The starting design is a 72-residue helical minibinder set against a response regulator receiver protein from Methylobacteriaceae. All structures and outcomes described here are model predictions rather than experimental measurements.

Target sequence: MTPPTLPLSGRRILVVEDEYFIAIEMERWLQEAGAEVAGPVPDAERALALIETESLDAAVLDIHLDGEPAYVVADRLTERGVPYLFATGEVRIAEGSDYRSHPVLGKPILDDELLRAVSQLIAH

Starting design: SEARIVRKMIRFLLQMPSPEHAERVYESGVRLLRELGLERYLEVFREAFERWPSVSPEEIDAVADELVRRAQ

Folding the sequences together gives this model.
């Protein structure tokens, strides 16, 4: 028997976001789409720990976590073959960097935009 | 602090680009305020939602500060 398939059913998504309400909203939106959420976690240290221990299908990264860029986390995700997108209030990504090839969502993060972007990220 | 949490919630609501987004954020925020025991902020949060259509991006911080201050 095949249950109804939600867009992100069976997927495990890391959320790195330091704003409490926004992190809870992202988790809720992803879960309503069928995903399991790793975290949400508020900083690079906790994100790196989850990357080491979890099997992840994708990640959503806030590029300005506690004044530190999310690039350390992005590098680790790349090493693990985990696709990711940035959620940022700034559109500038380091010039000439591999980070520019990844999707970027502007803030405020919207539920429909997040779900579409994560779904497309996983499909590719 | 509680005031800081609520201020950020109001800002997020006021940034929503459509009535549908604003309504979903409002309903979710009301549930969160109740879960956190912050019911004293429900009235100003509802006012933020009612004012959402008329608050411009430039006014968001001032409106959020005003509303939180009135609830303290």
């Amino acid at each position: 028997m095949t249950p109804p398939t939600l867009p992100l059913s069976g997927r495990r998504i890391l959320v790195v976001e330091d704003e409490y309400f926004i992190a809870i909203e992202m988790e809720r939106w992803l879960q309503e789409a069928g995903a399991e959420v790793a975290g949400p976690v508020p900083d690079a240290e906790r994100a790196l720990a989850l990357i080491e221990t979890e099997s992840l299908d994708a990640a959503v990264l806030d590029i300005h976590l506690d004044g530190e860029p999310a690039y350390v986390v992005a590098d680790r995700l790349t090493e693990r073959g985990v696709p990711y997108l940035f959620a940022t209030g700034e559109v500038r990504i380091a010039e000439g960097s591999d980070y520019r090839s990844h999707p970027v969502l502007g803030k405020p993060i919207l539920d429909d935009e997040l779900l579409r972007a994560v779904s497309q990220l996983i499909a590719h | 602090s509680e005031a800081r949490i609520v201020r950020k919630m109001i800002r997020f609501l006021l940034q929503m680009p459509s009535p549908e987004h604003a309504e979903r954020v409002y309903e979710s925020g009301v549930r969160l305020l109740r879960e956190l025991g912050l019911e004293r902020y429900l009235e100003v949060f509802r006012e933020a939602f009612e004012r959402w259509p008329s608050v411009s991006p430039e006014e968001i911080d001032a409106v959020a500060d005003e509303l939180v201050r009135r609830a303290q």

The binder meets the target with its first two helices and the loop between them. Its M9, F12, V25 and L32 gather around target F21, with F12 also reaching target I22, W29 and P108. Binder Q15, M16, P17 and H21 cover the target loop bearing P108 and L110.

Binder K8 and R24 form salt bridges with target E19 and D111, respectively. Binder H21 hydrogen-bonds to target D112, and binder S28 to target E25 and R28, while binder R31 lies near the like-charged target R28. Each variant is made from the incumbent, the best design up to that point, and compared with it. Mutations always refer to the binder.

What does Q15D/E27A do to the starting design?

Result: Computed binding goes up sharply, and this variant becomes the incumbent. Binder D15 rests against target P108 as the glutamine did, and position 27 has no lasting target contact before or after. Elsewhere, binder L36 now meets target Y20. That added hydrophobic contact may help, but it does not readily explain so large a gain, and neither mutation can be credited alone.

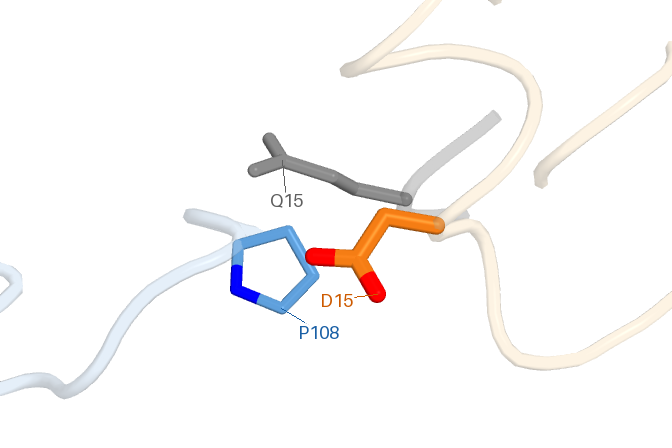
Q15D beside target P108, with the old side chain in gray, the new one in orange and target residues in blue. Here and below, any dashes link polar atoms that lie close in one sampled model; the discussion ignores those that don't recur across predictions.

How does F12L/H21Y/L32F fare?

Result: Computed binding goes down steeply, so the incumbent stays. The variant cannot be placed reliably on the target, leaving its contacts unknown. In the incumbent, binder F12 spans target F21, I22, W29 and P108, binder H21 hydrogen-bonds to target D112, and binder L32 grazes target F21. Altered shapes at any of these sites could spoil the fit.

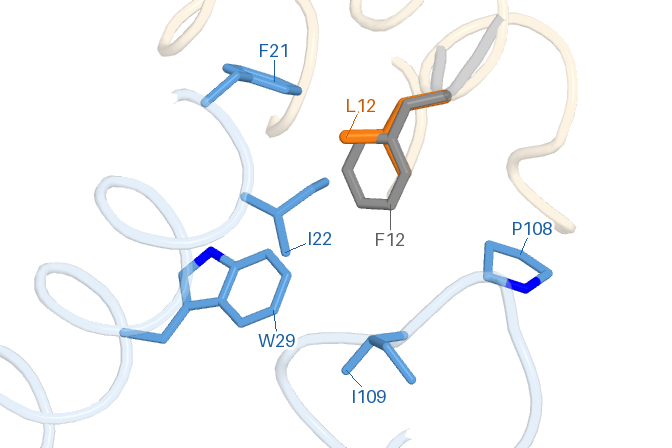
F12L, laid onto the earlier design's pose, with target F21, I22, W29, P108 and I109.

What happens with L32M alone?

Result: There is a large drop in computed binding, and the mutation is discarded. No dependable binding arrangement emerges. Binder L32 makes only a glancing contact with target F21, which does little to explain the loss. Methionine is also hydrophobic, but unbranched and more flexible, so leucine's particular shape may matter.

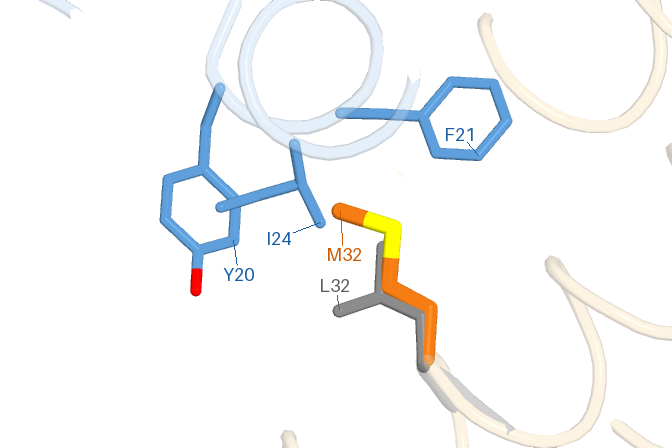
L32M, overlaid on the earlier pose, with target Y20, F21 and I24.

Where does F12E/S28H/L42I take the design?

Result: Computed binding goes far down, the variant's position is uncertain, and the incumbent holds. Glutamate replaces the binder's F12 ring with a negative charge on an already acidic target face. Histidine adds bulk where binder S28 hydrogen-bonds to target E25 and R28. Either seems a likelier cause than the change to binder L42, in the third helix, which has no regular contact with the target.

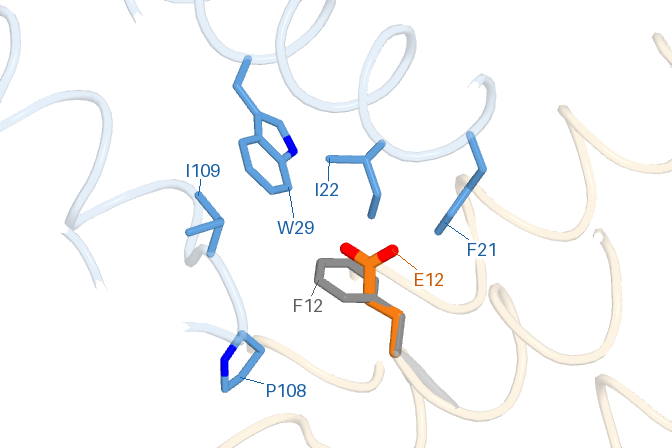
F12E, superimposed on the earlier pose, with target F21, I22, W29, P108 and I109.

What is the effect of H21R/S28R?

Result: The incumbent remains, because computed binding goes down heavily. No reliable complex is predicted. Binder H21 lies against target L110 and bonds to target D112, while binder S28 bonds to target E25 and R28. Arginines could in principle pair with those acids, but they may be too long for these sites, and one might also be repelled by target R28.

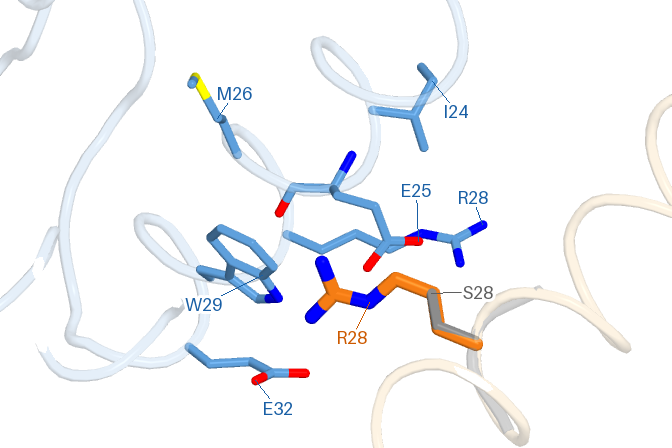
S28R, laid onto the earlier pose, with target I24, E25, M26, R28, W29 and E32.

How does F12Y/H21G/L32S compare with the incumbent?

Result: Computed binding goes down by a wide margin, and the variant is dropped. Its placement is unresolved. Tyrosine adds a hydroxyl to the binder ring beside target F21 and I22, glycine removes the side chain that bonds to target D112, and serine shrinks the contact near target F21. Glycine also tends to destabilize helices. These effects cannot be separated here.

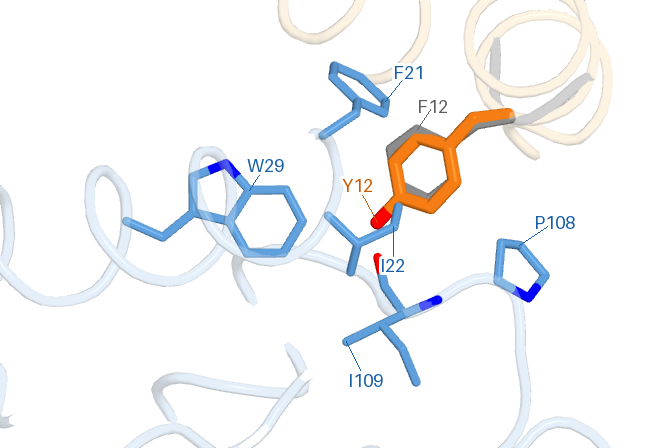
F12Y, overlaid on the earlier pose, with target F21, I22, W29, P108 and I109.

What follows from F12R alone?

Result: Computed binding goes up greatly, making this the new incumbent. Binder R12 keeps the contacts with target F21 and I22 and gives up target W29 and P108. It adds a salt bridge to target E25 and a hydrogen bond to the backbone of target I109. Arginine probably suits the site because its hydrocarbon stem can lie along nonpolar groups while its charged tip reaches polar partners, a combination that leucine, glutamate and tyrosine cannot match.

Nearby, binder V25, R31 and L32 settle against target F21, R28 and Y20, respectively, while binder K8 loses its salt bridge to target E19.

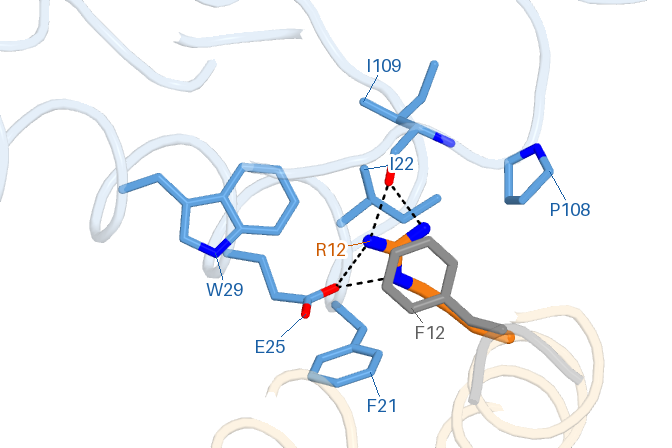
F12R with target F21, I22, E25, W29, P108 and I109.

What does D61E do?

Result: Computed binding stays about level, and the incumbent is kept. Position 61, in the binder's fourth helix, makes no sustained target contact with either residue. The mutation preserves the negative charge and only lengthens the side chain.

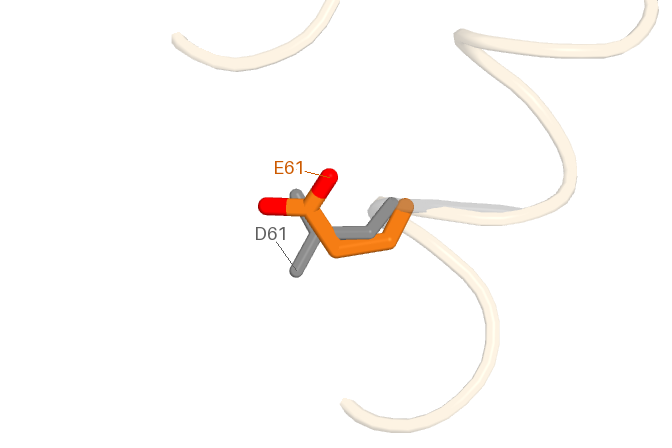
D61E, with no target residue close enough to be drawn.

And E43P?

Result: There is little change in computed binding, so the mutation is not carried forward. Neither glutamate nor proline at this site in the binder's third helix engages the target. Proline often disrupts helices, but any such effect does not show in the outcome.

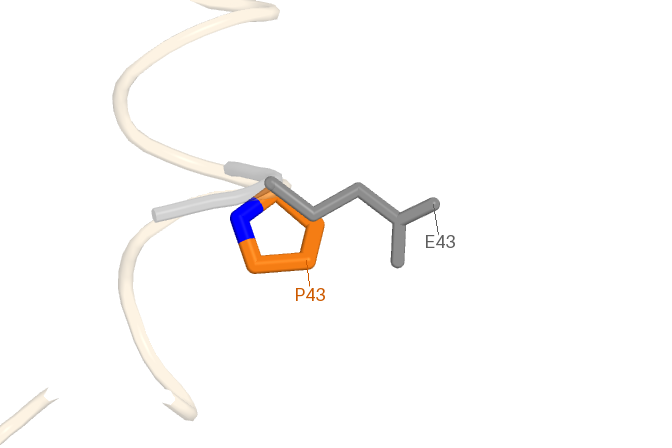
E43P, with no target residue near enough to appear.

How does the design respond to M16G?

Result: Computed binding goes down drastically, and the incumbent stands. The variant has no trustworthy placement. Binder M16, in the loop after the first helix, covers target P108 and L110. Glycine probably leaves that hydrophobic patch exposed and may loosen the loop as well.

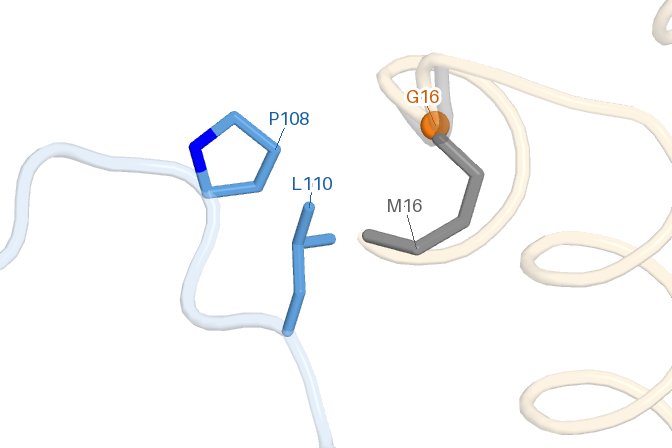
M16G, laid onto the earlier pose, with target P108 and L110.

What comes of M9F/S28V/E35D?

Result: A steep fall in computed binding rules this variant out, and its contacts are uncertain. In the incumbent, binder M9 touches target F21, binder S28 fits against target F21 and E25, and binder E35 forms a salt bridge with target R28. A rigid ring or a branched valine could crowd target F21, while the shorter aspartate might fall short of its partner.

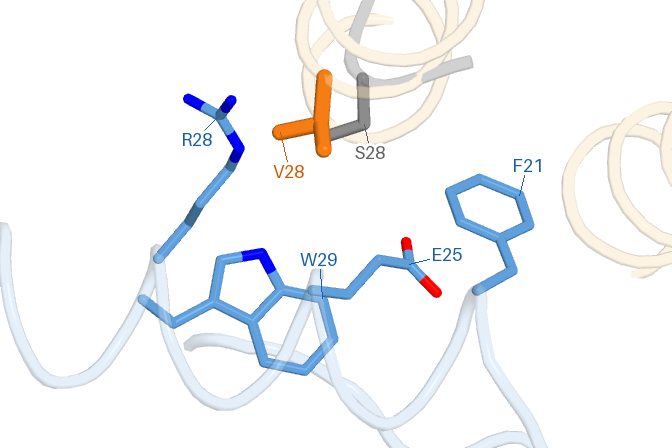
S28V with target F21, E25, R28 and W29.

What about I5L/P53S/D61E?

Result: Computed binding goes up clearly, and the variant takes over as incumbent. Binder I5, in the first helix, had no stable target contact, whereas L5 reaches target Y20. Leucine branches farther from the backbone, which may help it meet that ring. Binder positions 53 and 61 remain out of contact, and D61E alone made little difference. I5L is thus the likeliest contributor, though P53S could also play a part.

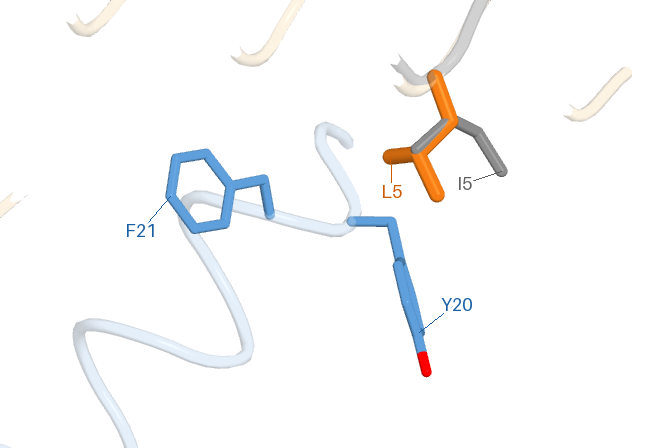
I5L with target Y20 and F21.

How does D15K/H21N/L32I turn out?

Result: Computed binding goes down markedly, leaving the incumbent in place. Binder K15 only brushes target P108, as D15 did. Binder N21 keeps target L110 but loses the contact and hydrogen bond with target D112, and binder I32 keeps target F21 but loses Y20.

Binder L5 also slips off target Y20, and binder V25 and S28 off target F21. The salt bridge from binder K8 to target E19 returns, but apparently cannot make up for these losses.

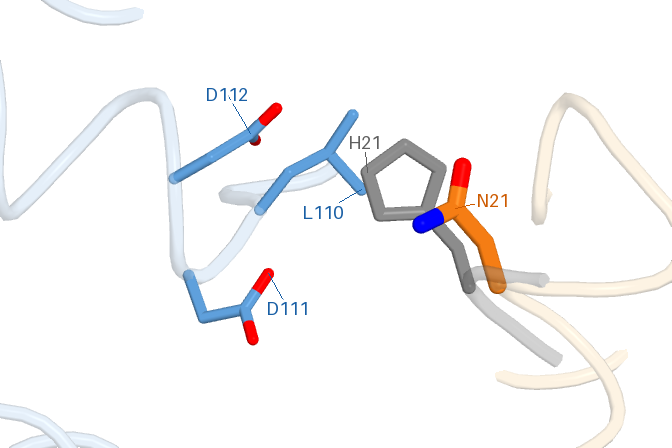
H21N with target L110, D111 and D112.

What does S28R/E35W bring?

Result: It sends computed binding far down and is set aside. No clear binding geometry is predicted. Arginine may overfill the space that binder S28 occupies against target F21 and E25, and tryptophan cannot reproduce binder E35's salt bridge to target R28. Together, the mutations make the binder more positive near that target arginine.

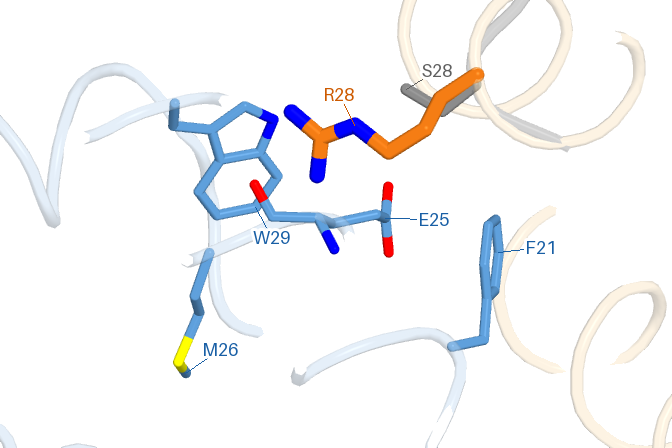
S28R, overlaid on the earlier pose, with target F21, E25, M26 and W29.

How does H21S/V25F perform?

Result: Computed binding goes down sharply, so the incumbent is retained. The variant's position on the target is unclear. Serine may be too short to span target L110 and D112 as binder H21 does, while phenylalanine may be too large where binder V25 meets target F21.

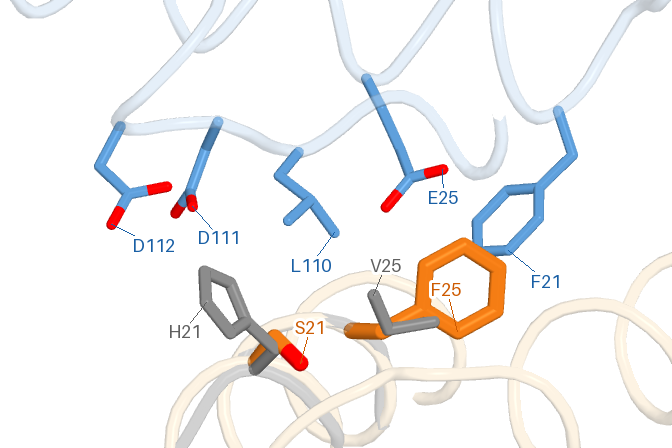
H21S and V25F, laid onto the earlier pose, with target F21, E25, L110, D111 and D112.

What is the outcome of M9R/L32A?

Result: The loss in computed binding is large, and neither mutation is kept. A dependable complex is lacking. Binder M9 touches target F21, and binder L32 touches both target Y20 and F21. Putting a charge at one site and a small methyl group at the other plausibly weakens the hydrophobic cover over those rings.

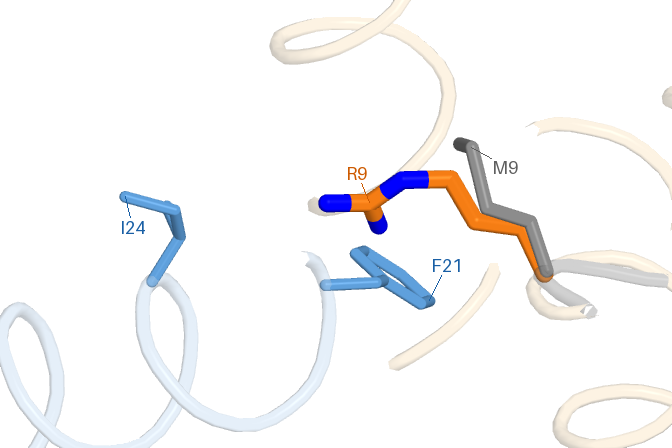
M9R, superimposed on the earlier pose, with target F21 and I24.

What happens with M9V alone?

Result: Computed binding goes a long way down, with no reliable placement, and the incumbent stays. Valine is hydrophobic, but short and less suited to helices, and may not reach target F21 as binder M9 does. Together with the phenylalanine and arginine variants, this suggests that the site prefers a long, flexible, uncharged side chain.

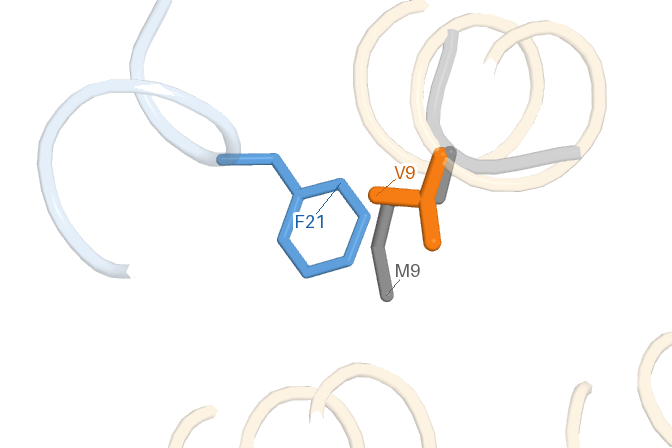
M9V, overlaid on the earlier pose, with target F21.

The best design overall carries I5L/F12R/Q15D/E27A/P53S/D61E. Its computed binding is far above that of the starting design, and its interface is predicted with confidence.

Final design: SEARLVRKMIRRLLDMPSPEHAERVYASGVRLLRELGLERYLEVFREAFERWSSVSPEEIEAVADELVRRAQ

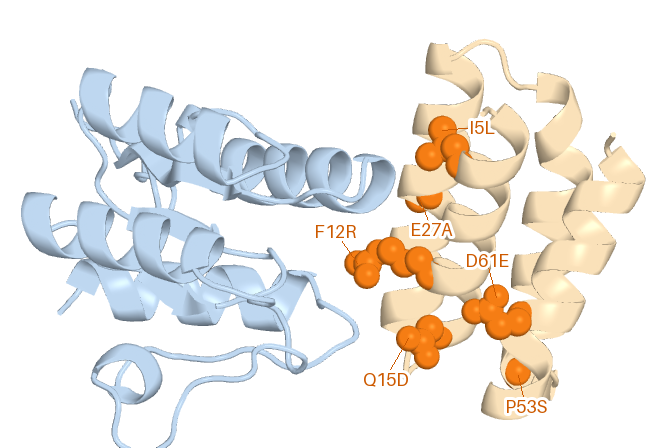
The whole final complex, with the target in pale blue, the binder in pale orange and side chains that differ from the start as orange spheres.

The predictions favor a close hydrophobic fit around target Y20 and F21, supplied by binder L5, M9, V25 and L32, with a small serine at binder position 28. They favor arginine at binder position 12, lying along target F21 and I22 and bonding to target E25 and the I109 backbone. Over target P108 and L110, they favor the nonpolar cover of the binder's M16 and P17.

At the edges, the favored design has binder H21 bonding to target D112, binder R24 pairing with target D111, and binder E35 pairing with target R28. The evidence is less direct here, since binder H21 and E35 change only alongside other mutations and R24 is never varied.

The predictions argue against stripping the side chain from binder position 16 and against assuming that hydrophobic residues are interchangeable at binder positions 9 and 32. More tentatively, they discourage adding bulk at binder positions 25 and 28 or giving up the histidine that reaches target D112.